Biochemist: The target is a restriction endonuclease domain-containing protein from unclassified bacteria, possibly just one domain: MRLVRAARSQYAASGYTRIFADLPGERPPRSLHLPGFSPSRPDLTGRDPANRLLVVEVETCDTLDLEETARQWQLFRAYADNCGGEFHLVVPEECRDRATEILDRLSLRVDRLLSFPLAEA

The starting binder is a nanobody, numbered sequentially rather than by an antibody scheme: QVQLQESGGGLVQAGGSLRLSCAASGTLGRNYVFGWYRQAPGKEREFVAAILRNGSTNYADSVKGRFTISRDNAKNTVYLQMNSLKPEDTAVYYCAVVDDDVDGESDSEYWGQGTQVTVSS

Computed backbone of the complex, before any changes:
């Protein structure tokens, strides 16, 4: 939840609009659907200044190696590609390198990998 | 509104081939995905294959290597080439289009009426 809030604040400051975030008191993102994938809700969605779709997933260091996490990333990557949008991954700074290794193992591209300290944002 | 019309089903011997077609009419959105599903008697509808707007394809494990999805953008038609058919492929095959608007309040799903495929041993 702290990383979702930090990411949301950074995207809002960068001119992204229509931000939906899984945070108390906010409108959460919709569950995303593609044939052949189990549907899943990202932690944040929005639009860049050019109105391109942004899909954001936030992980903790404990969730990086889960099979469910890999399935979510694959769905969000495919969804963003289909829409001409971007998929960003947000992780704690302390596991950024591990996230990169997992992405390489999955042969999965993200458009941006962001990291934040675990301190409250 | 989108309408879907399947054709090409029928009776075929095991080891044989069939080609299904699905013609779409009406106005498609920006994020549409064509898919094929099937439902055998007494079973739930299951995913068979999908082709994304960008041309990427996805298949259920049970049909991979035997079935090929393709499309003709000029005709708004999607095809399913089914080779090496087995009795367990017997089902009603449905064409579907999912037009998901992540900013909107609901998905748009459109289904054809189905076409019967019967594979005899």

Which site are we discussing?

Structural biologist: The target's loop residues Arg18, Arg27 and Arg30 through Phe37, strand residues Thr45, Arg47 and Leu53, and a helical patch spanning Ala78 to Cys83. All structures and outcomes here are computed, not measured. Each candidate is compared with the best so far, the parent sequence.

Biochemist: Characterise the effect of aspartate 103 to glycine with glycine 104 to tyrosine.

Structural biologist: Unfavourable: predicted binding suffers. Neither this CDR3 variant nor the starting nanobody docks convincingly, so contacts cannot explain it.

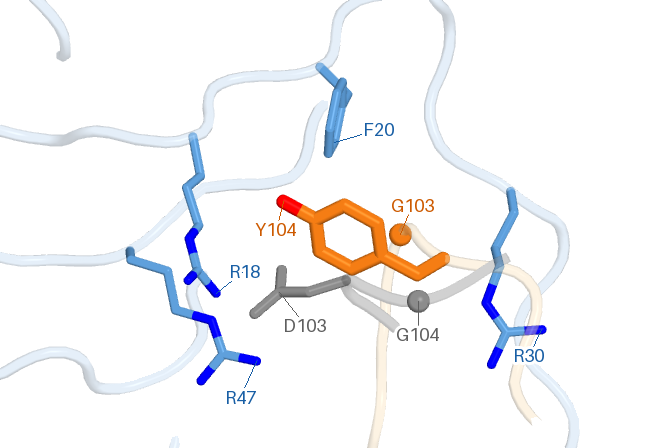
Aspartate 103 to glycine and glycine 104 to tyrosine, with old side chains gray, new ones orange, and target residues Arg18, Phe20, Arg30 and Arg47 blue. Each close-up shows one of several predicted models, with close polar atoms joined by dashes; a bond that most other predictions lack is treated as absent in the text.

Biochemist: Do alanine 50 to leucine and asparagine 58 to serine favour or disfavour binding?

Structural biologist: They disfavour it in the model. These CDR2 mutations leave the placement uncertain.

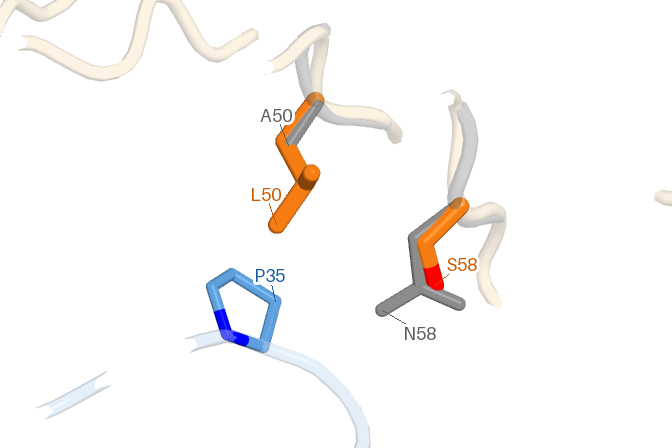
Alanine 50 to leucine and asparagine 58 to serine near target Pro35, with the old binder superposed on the new pose.

Biochemist: How does leucine 52 to glutamine with aspartate 103 to tryptophan look?

Structural biologist: Poor; predicted binding deteriorates. CDR2 gains polarity and CDR3 loses a charge, without a reliable pose emerging.

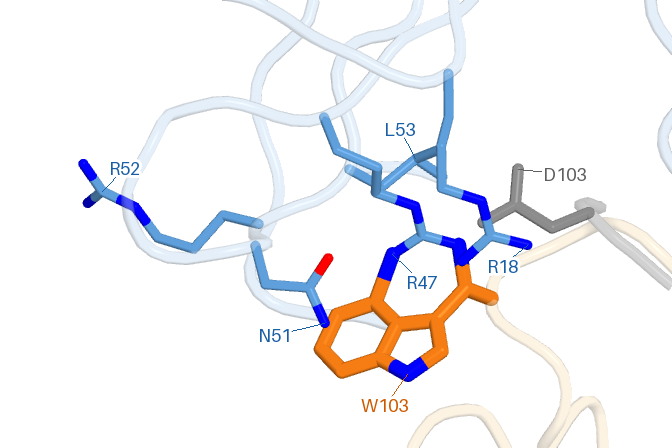
Aspartate 103 to tryptophan near target Arg18, Arg47 and Leu53, with the old binder superposed on the new pose.

Biochemist: What is the effect of valine 33 to isoleucine with leucine 52 to lysine?

Structural biologist: Unfavourable: computed binding suffers. With CDR1 bulkier and CDR2 more positive, docking remains unresolved.

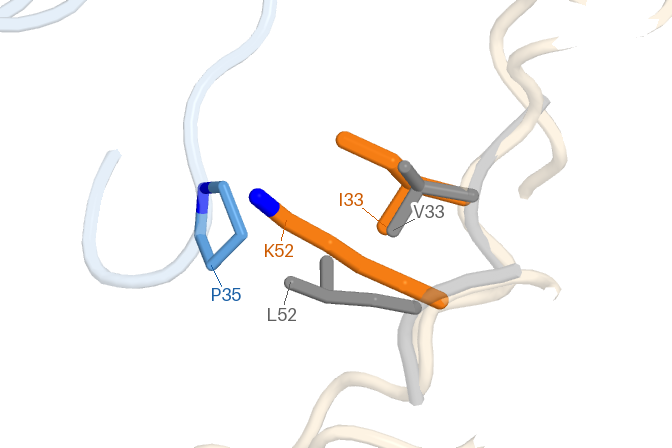
Valine 33 to isoleucine and leucine 52 to lysine near target Pro35, with the old binder superposed on the new pose.

Biochemist: Comment on valine 33 to glutamine with glycine 104 to tyrosine.

Structural biologist: The pair disfavours predicted binding, again with no trustworthy interface to interpret.

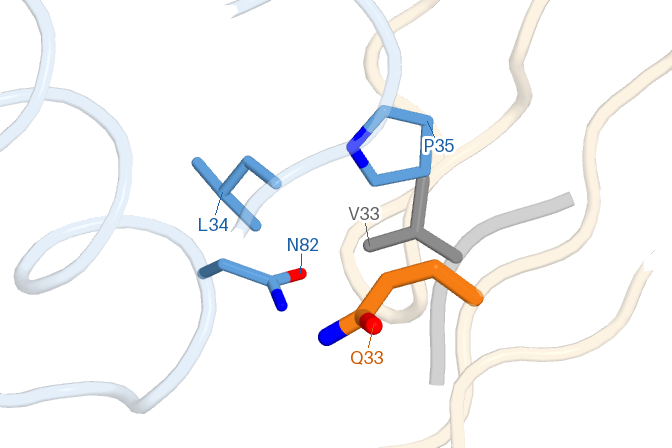
Valine 33 to glutamine near target Leu34, Pro35 and Asn82.

Biochemist: How about asparagine 58 to glycine with glycine 104 to arginine?

Structural biologist: Poor; modelled binding deteriorates. The pose is too doubtful to say why.

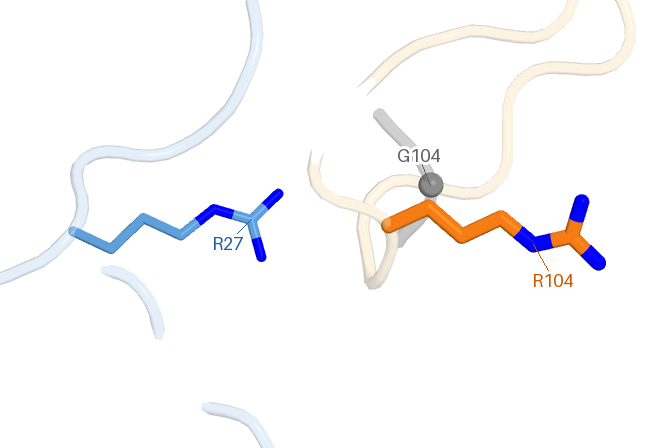
Glycine 104 to arginine near target Arg27.

Biochemist: Characterise leucine 52 to valine with asparagine 58 to serine.

Structural biologist: Unfavourable: expected binding suffers. Both CDR2 side chains shrink, and the nanobody remains unsettled.

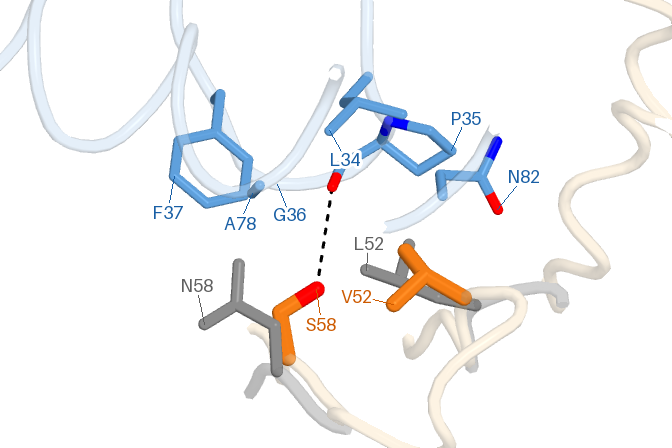
Leucine 52 to valine and asparagine 58 to serine near target Leu34 through Phe37, Ala78 and Asn82.

Biochemist: Do valine 98 to isoleucine and valine 102 to isoleucine favour or disfavour binding?

Structural biologist: They strongly favour predicted binding, and this becomes the parent sequence. A credible pose appears, with CDR3's Ile98 against target Pro35 and Ile102 nestled among target Leu32, Thr45, Leu53 and Tyr79. Each gains one carbon, plausibly filling these largely nonpolar surfaces better, though their contributions aren't separated.

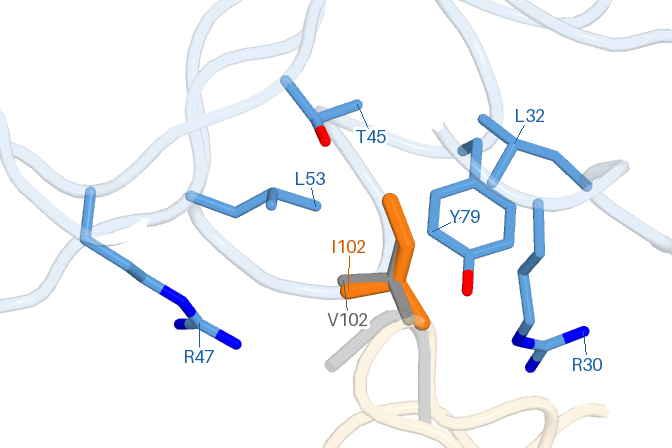
Valine 102 to isoleucine among target Leu32, Thr45, Leu53 and Tyr79.

Biochemist: How does asparagine 31 to leucine with threonine 57 to alanine look?

Structural biologist: Very poor; predicted binding deteriorates sharply, and the pose becomes unreliable. CDR1's Asn31 hydrogen-bonds to target Tyr79 and Asn82, which leucine's side chain cannot do. CDR2's Thr57 has no lasting target contact, but could support its loop. Either mutation might be responsible.

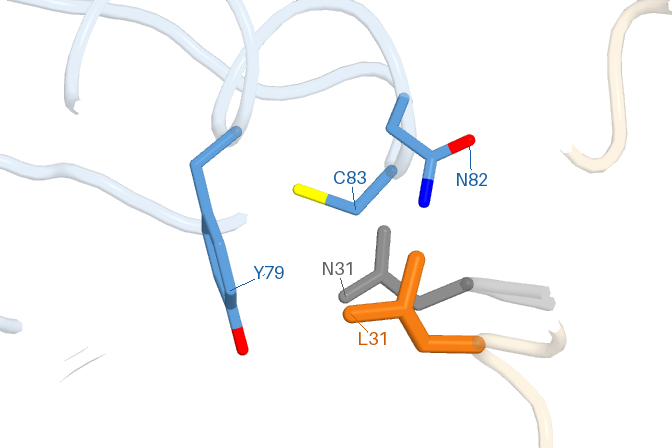
Asparagine 31 to leucine near target Tyr79, Asn82 and Cys83.

Biochemist: What is the effect of tyrosine 32 to lysine with isoleucine 102 to valine?

Structural biologist: Unfavourable: modelled binding suffers. Lys32 loses Tyr32's backbone hydrogen bond to target Asn82, and the binder's Asn31 and Leu52 also lose interactions there. Val102 keeps isoleucine's packing partners, so the visible damage is mostly at the helix, although valine may fill its space less well.

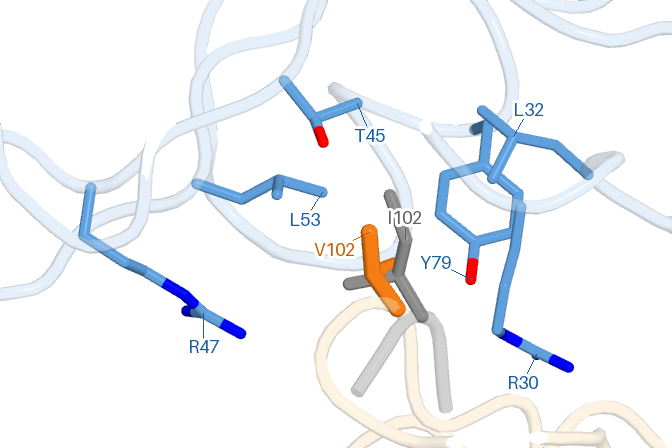
Isoleucine 102 to valine among target Leu32, Thr45, Leu53 and Tyr79.

Biochemist: Comment on asparagine 58 to tyrosine with aspartate 107 to isoleucine.

Structural biologist: The pair favours predicted binding and is carried forward. Position 58 trades a hydrogen bond to target Gly36's backbone for ring packing against target Phe37 and Ala78. In CDR3, Ile107 rests on target His33, where aspartate has no stable contact. The binder's Glu105 also gains a salt bridge to target Arg27. Broader nonpolar contact probably helps.

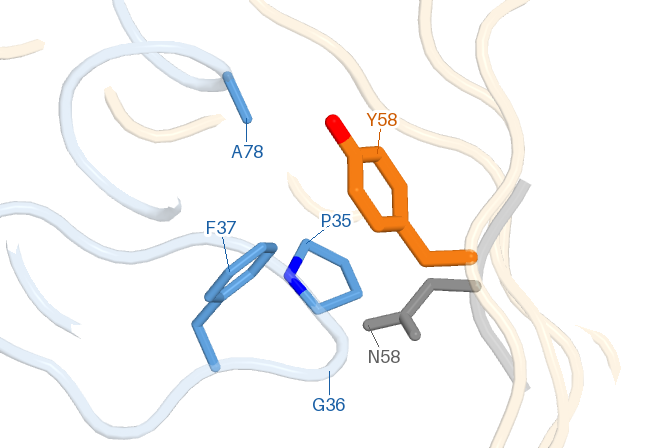
Asparagine 58 to tyrosine near target Pro35, Gly36, Phe37 and Ala78.

Biochemist: How does asparagine 31 to leucine look with glycine 104 to threonine?

Structural biologist: Promising: predicted binding improves, giving a new parent sequence. Leu31 gives up asparagine's side-chain hydrogen bonds, keeps the backbone bond to target Asn82 and leans on target Cys83. The binder's Tyr37 and Ala50 gain packing on target Pro35, while its Tyr32 and Arg53 each lose a bond to Asn82. Like glycine, Thr104 makes no persistent contact, though it may stiffen CDR3. So leucine's earlier setback seems to depend on its partner mutation or the surrounding sequence.

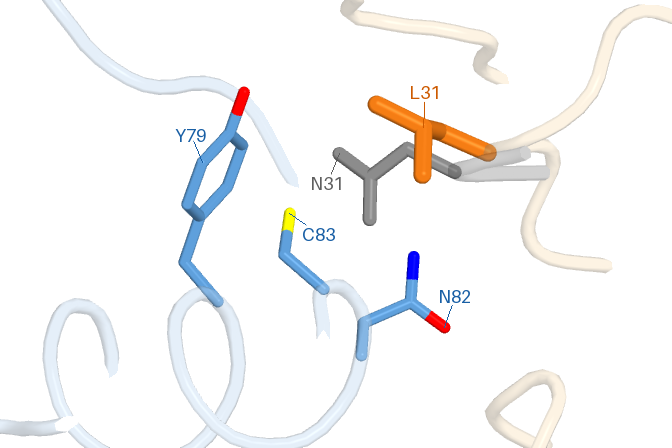
Asparagine 31 to leucine near target Tyr79, Asn82 and Cys83.

Biochemist: Characterise isoleucine 98 to phenylalanine with glutamate 105 to glycine.

Structural biologist: Unfavourable: computed binding suffers. Phe98 adds target Leu34 to isoleucine's partners, His33 and Pro35, but the binder's Val33 and Ala50 lose their packing on that loop, perhaps crowded by the ring. Gly105 also forfeits the salt bridge to target Arg27.

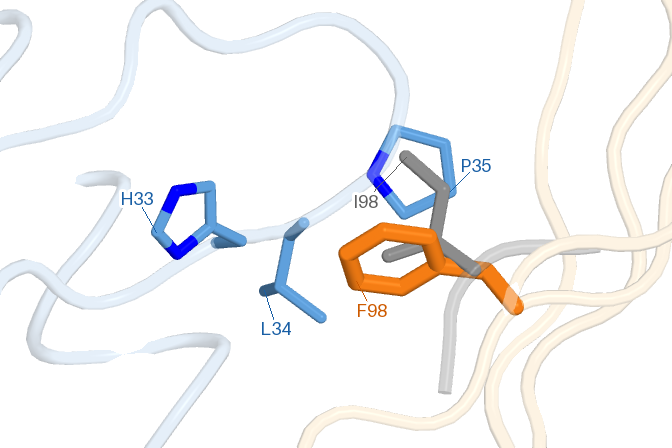
Isoleucine 98 to phenylalanine near target His33, Leu34 and Pro35.

Biochemist: Do tyrosine 58 to asparagine and glutamate 105 to proline favour or disfavour binding?

Structural biologist: They strongly disfavour it in the model. In the parent sequence, Tyr58 lies against target Pro35 and Phe37 and hydrogen-bonds to Pro35's backbone; asparagine only grazes that loop. Pro105 loses the salt bridge to target Arg27 and may distort CDR3.

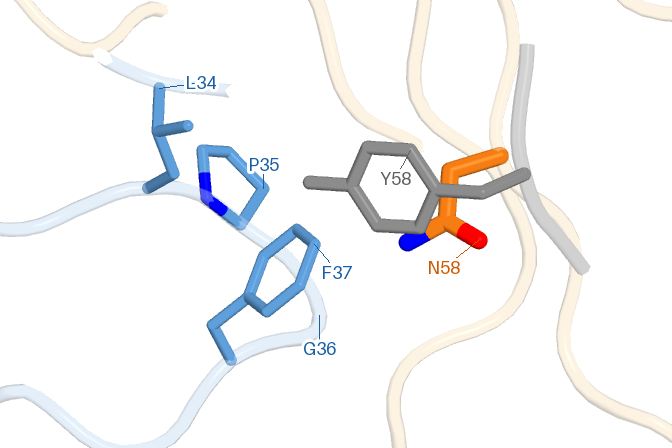
Tyrosine 58 to asparagine near target Leu34 through Phe37.

Biochemist: How about tyrosine 32 to leucine with serine 106 to glutamate?

Structural biologist: Very poor; predicted binding drops steeply. Tyr32 only brushes target Asn82, yet with leucine there, neighbouring Leu31 loses its hold on target Asn82 and Cys83. Position 106 just skims target Arg30 either way. The tyrosine may brace CDR1, which would also fit the lysine result.

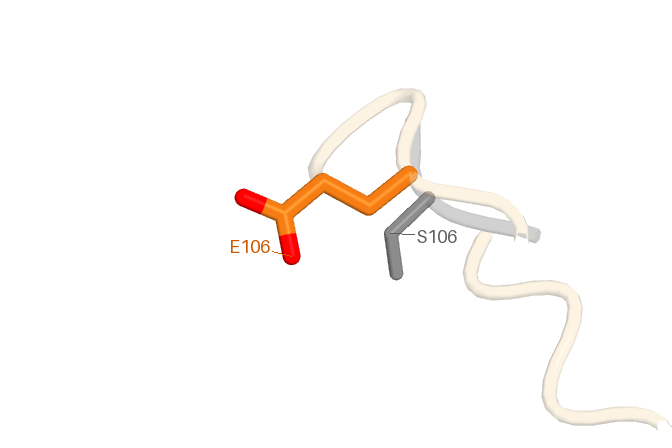
Serine 106 to glutamate, with no target residue close enough to draw.

Biochemist: What is the effect of phenylalanine 34 to leucine with glutamate 105 to glycine?

Structural biologist: Neutral: predicted binding is essentially unaltered, and the parent sequence stays. CDR1's position 34 loses a marginal contact with target Pro35, and Gly105 again drops the bridge to target Arg27. That bridge therefore seems dispensable, shifting suspicion in the earlier candidates toward Phe98, Asn58 or proline's rigidity.

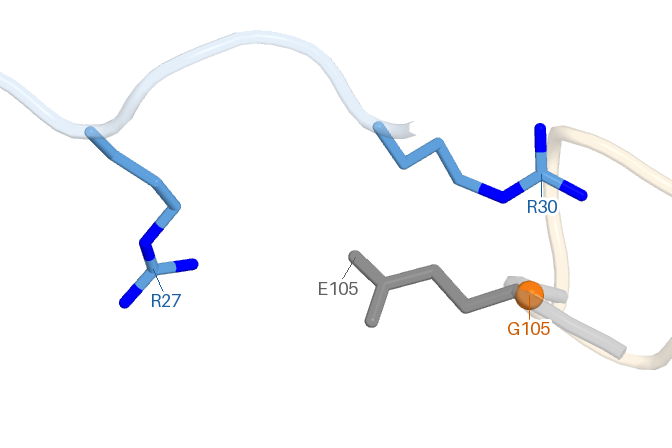
Glutamate 105 to glycine near target Arg27 and Arg30.

Biochemist: Comment on arginine 53 to threonine with tyrosine 58 to phenylalanine.

Structural biologist: The pair disfavours predicted binding. CDR2's Thr53 retains a backbone bond to target Asn82 but loses arginine's packing there. Phe58 touches target Phe37 and Ala78 but lacks the hydroxyl to bond with Pro35's backbone. Either loss could matter.

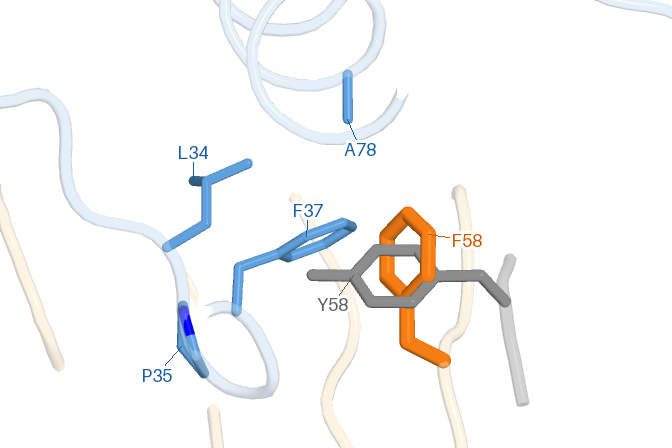
Tyrosine 58 to phenylalanine near target Leu34, Pro35, Phe37 and Ala78.

Biochemist: Which design comes out best?

Structural biologist: The one carrying Leu31, Tyr58, Ile98, Ile102, Thr104 and Ile107. It is predicted to bind far better than the start, with moderate confidence in its interface: QVQLQESGGGLVQAGGSLRLSCAASGTLGRLYVFGWYRQAPGKEREFVAAILRNGSTYYADSVKGRFTISRDNAKNTVYLQMNSLKPEDTAVYYCAVIDDDIDTESISEYWGQGTQVTVSS

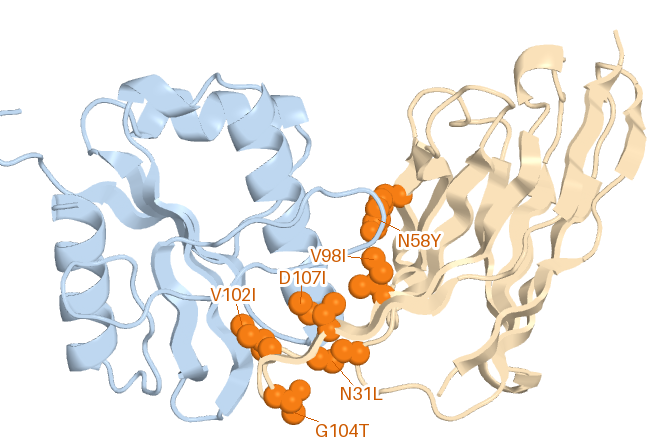
The final complex, with the target pale blue, the binder pale orange and mutated side chains as orange spheres.

Biochemist: What does this target want from a binder?

Structural biologist: The predictions favour nonpolar coverage of its loop from His33 to Phe37: isoleucines at binder positions 98 and 107 and tyrosine at 58, supported by Val33, Ala50 and framework residues Tyr37 and Phe47. Binder Ile102 suits the patch around target Leu32 and Leu53, while binder Leu31, Leu52 and Arg53 hold the helix around Asn82.

Acidic CDR3 residues complement the target's arginines: Asp100 pairs with Arg30, and Asp103 with Arg18 and Arg47. Binder Glu105 appears less important.

The predictions argue against replacing binder Tyr32 or Tyr58, putting a bulky ring at 98, or introducing proline at 105. Those cautions all come from paired mutations, so each remains an inference.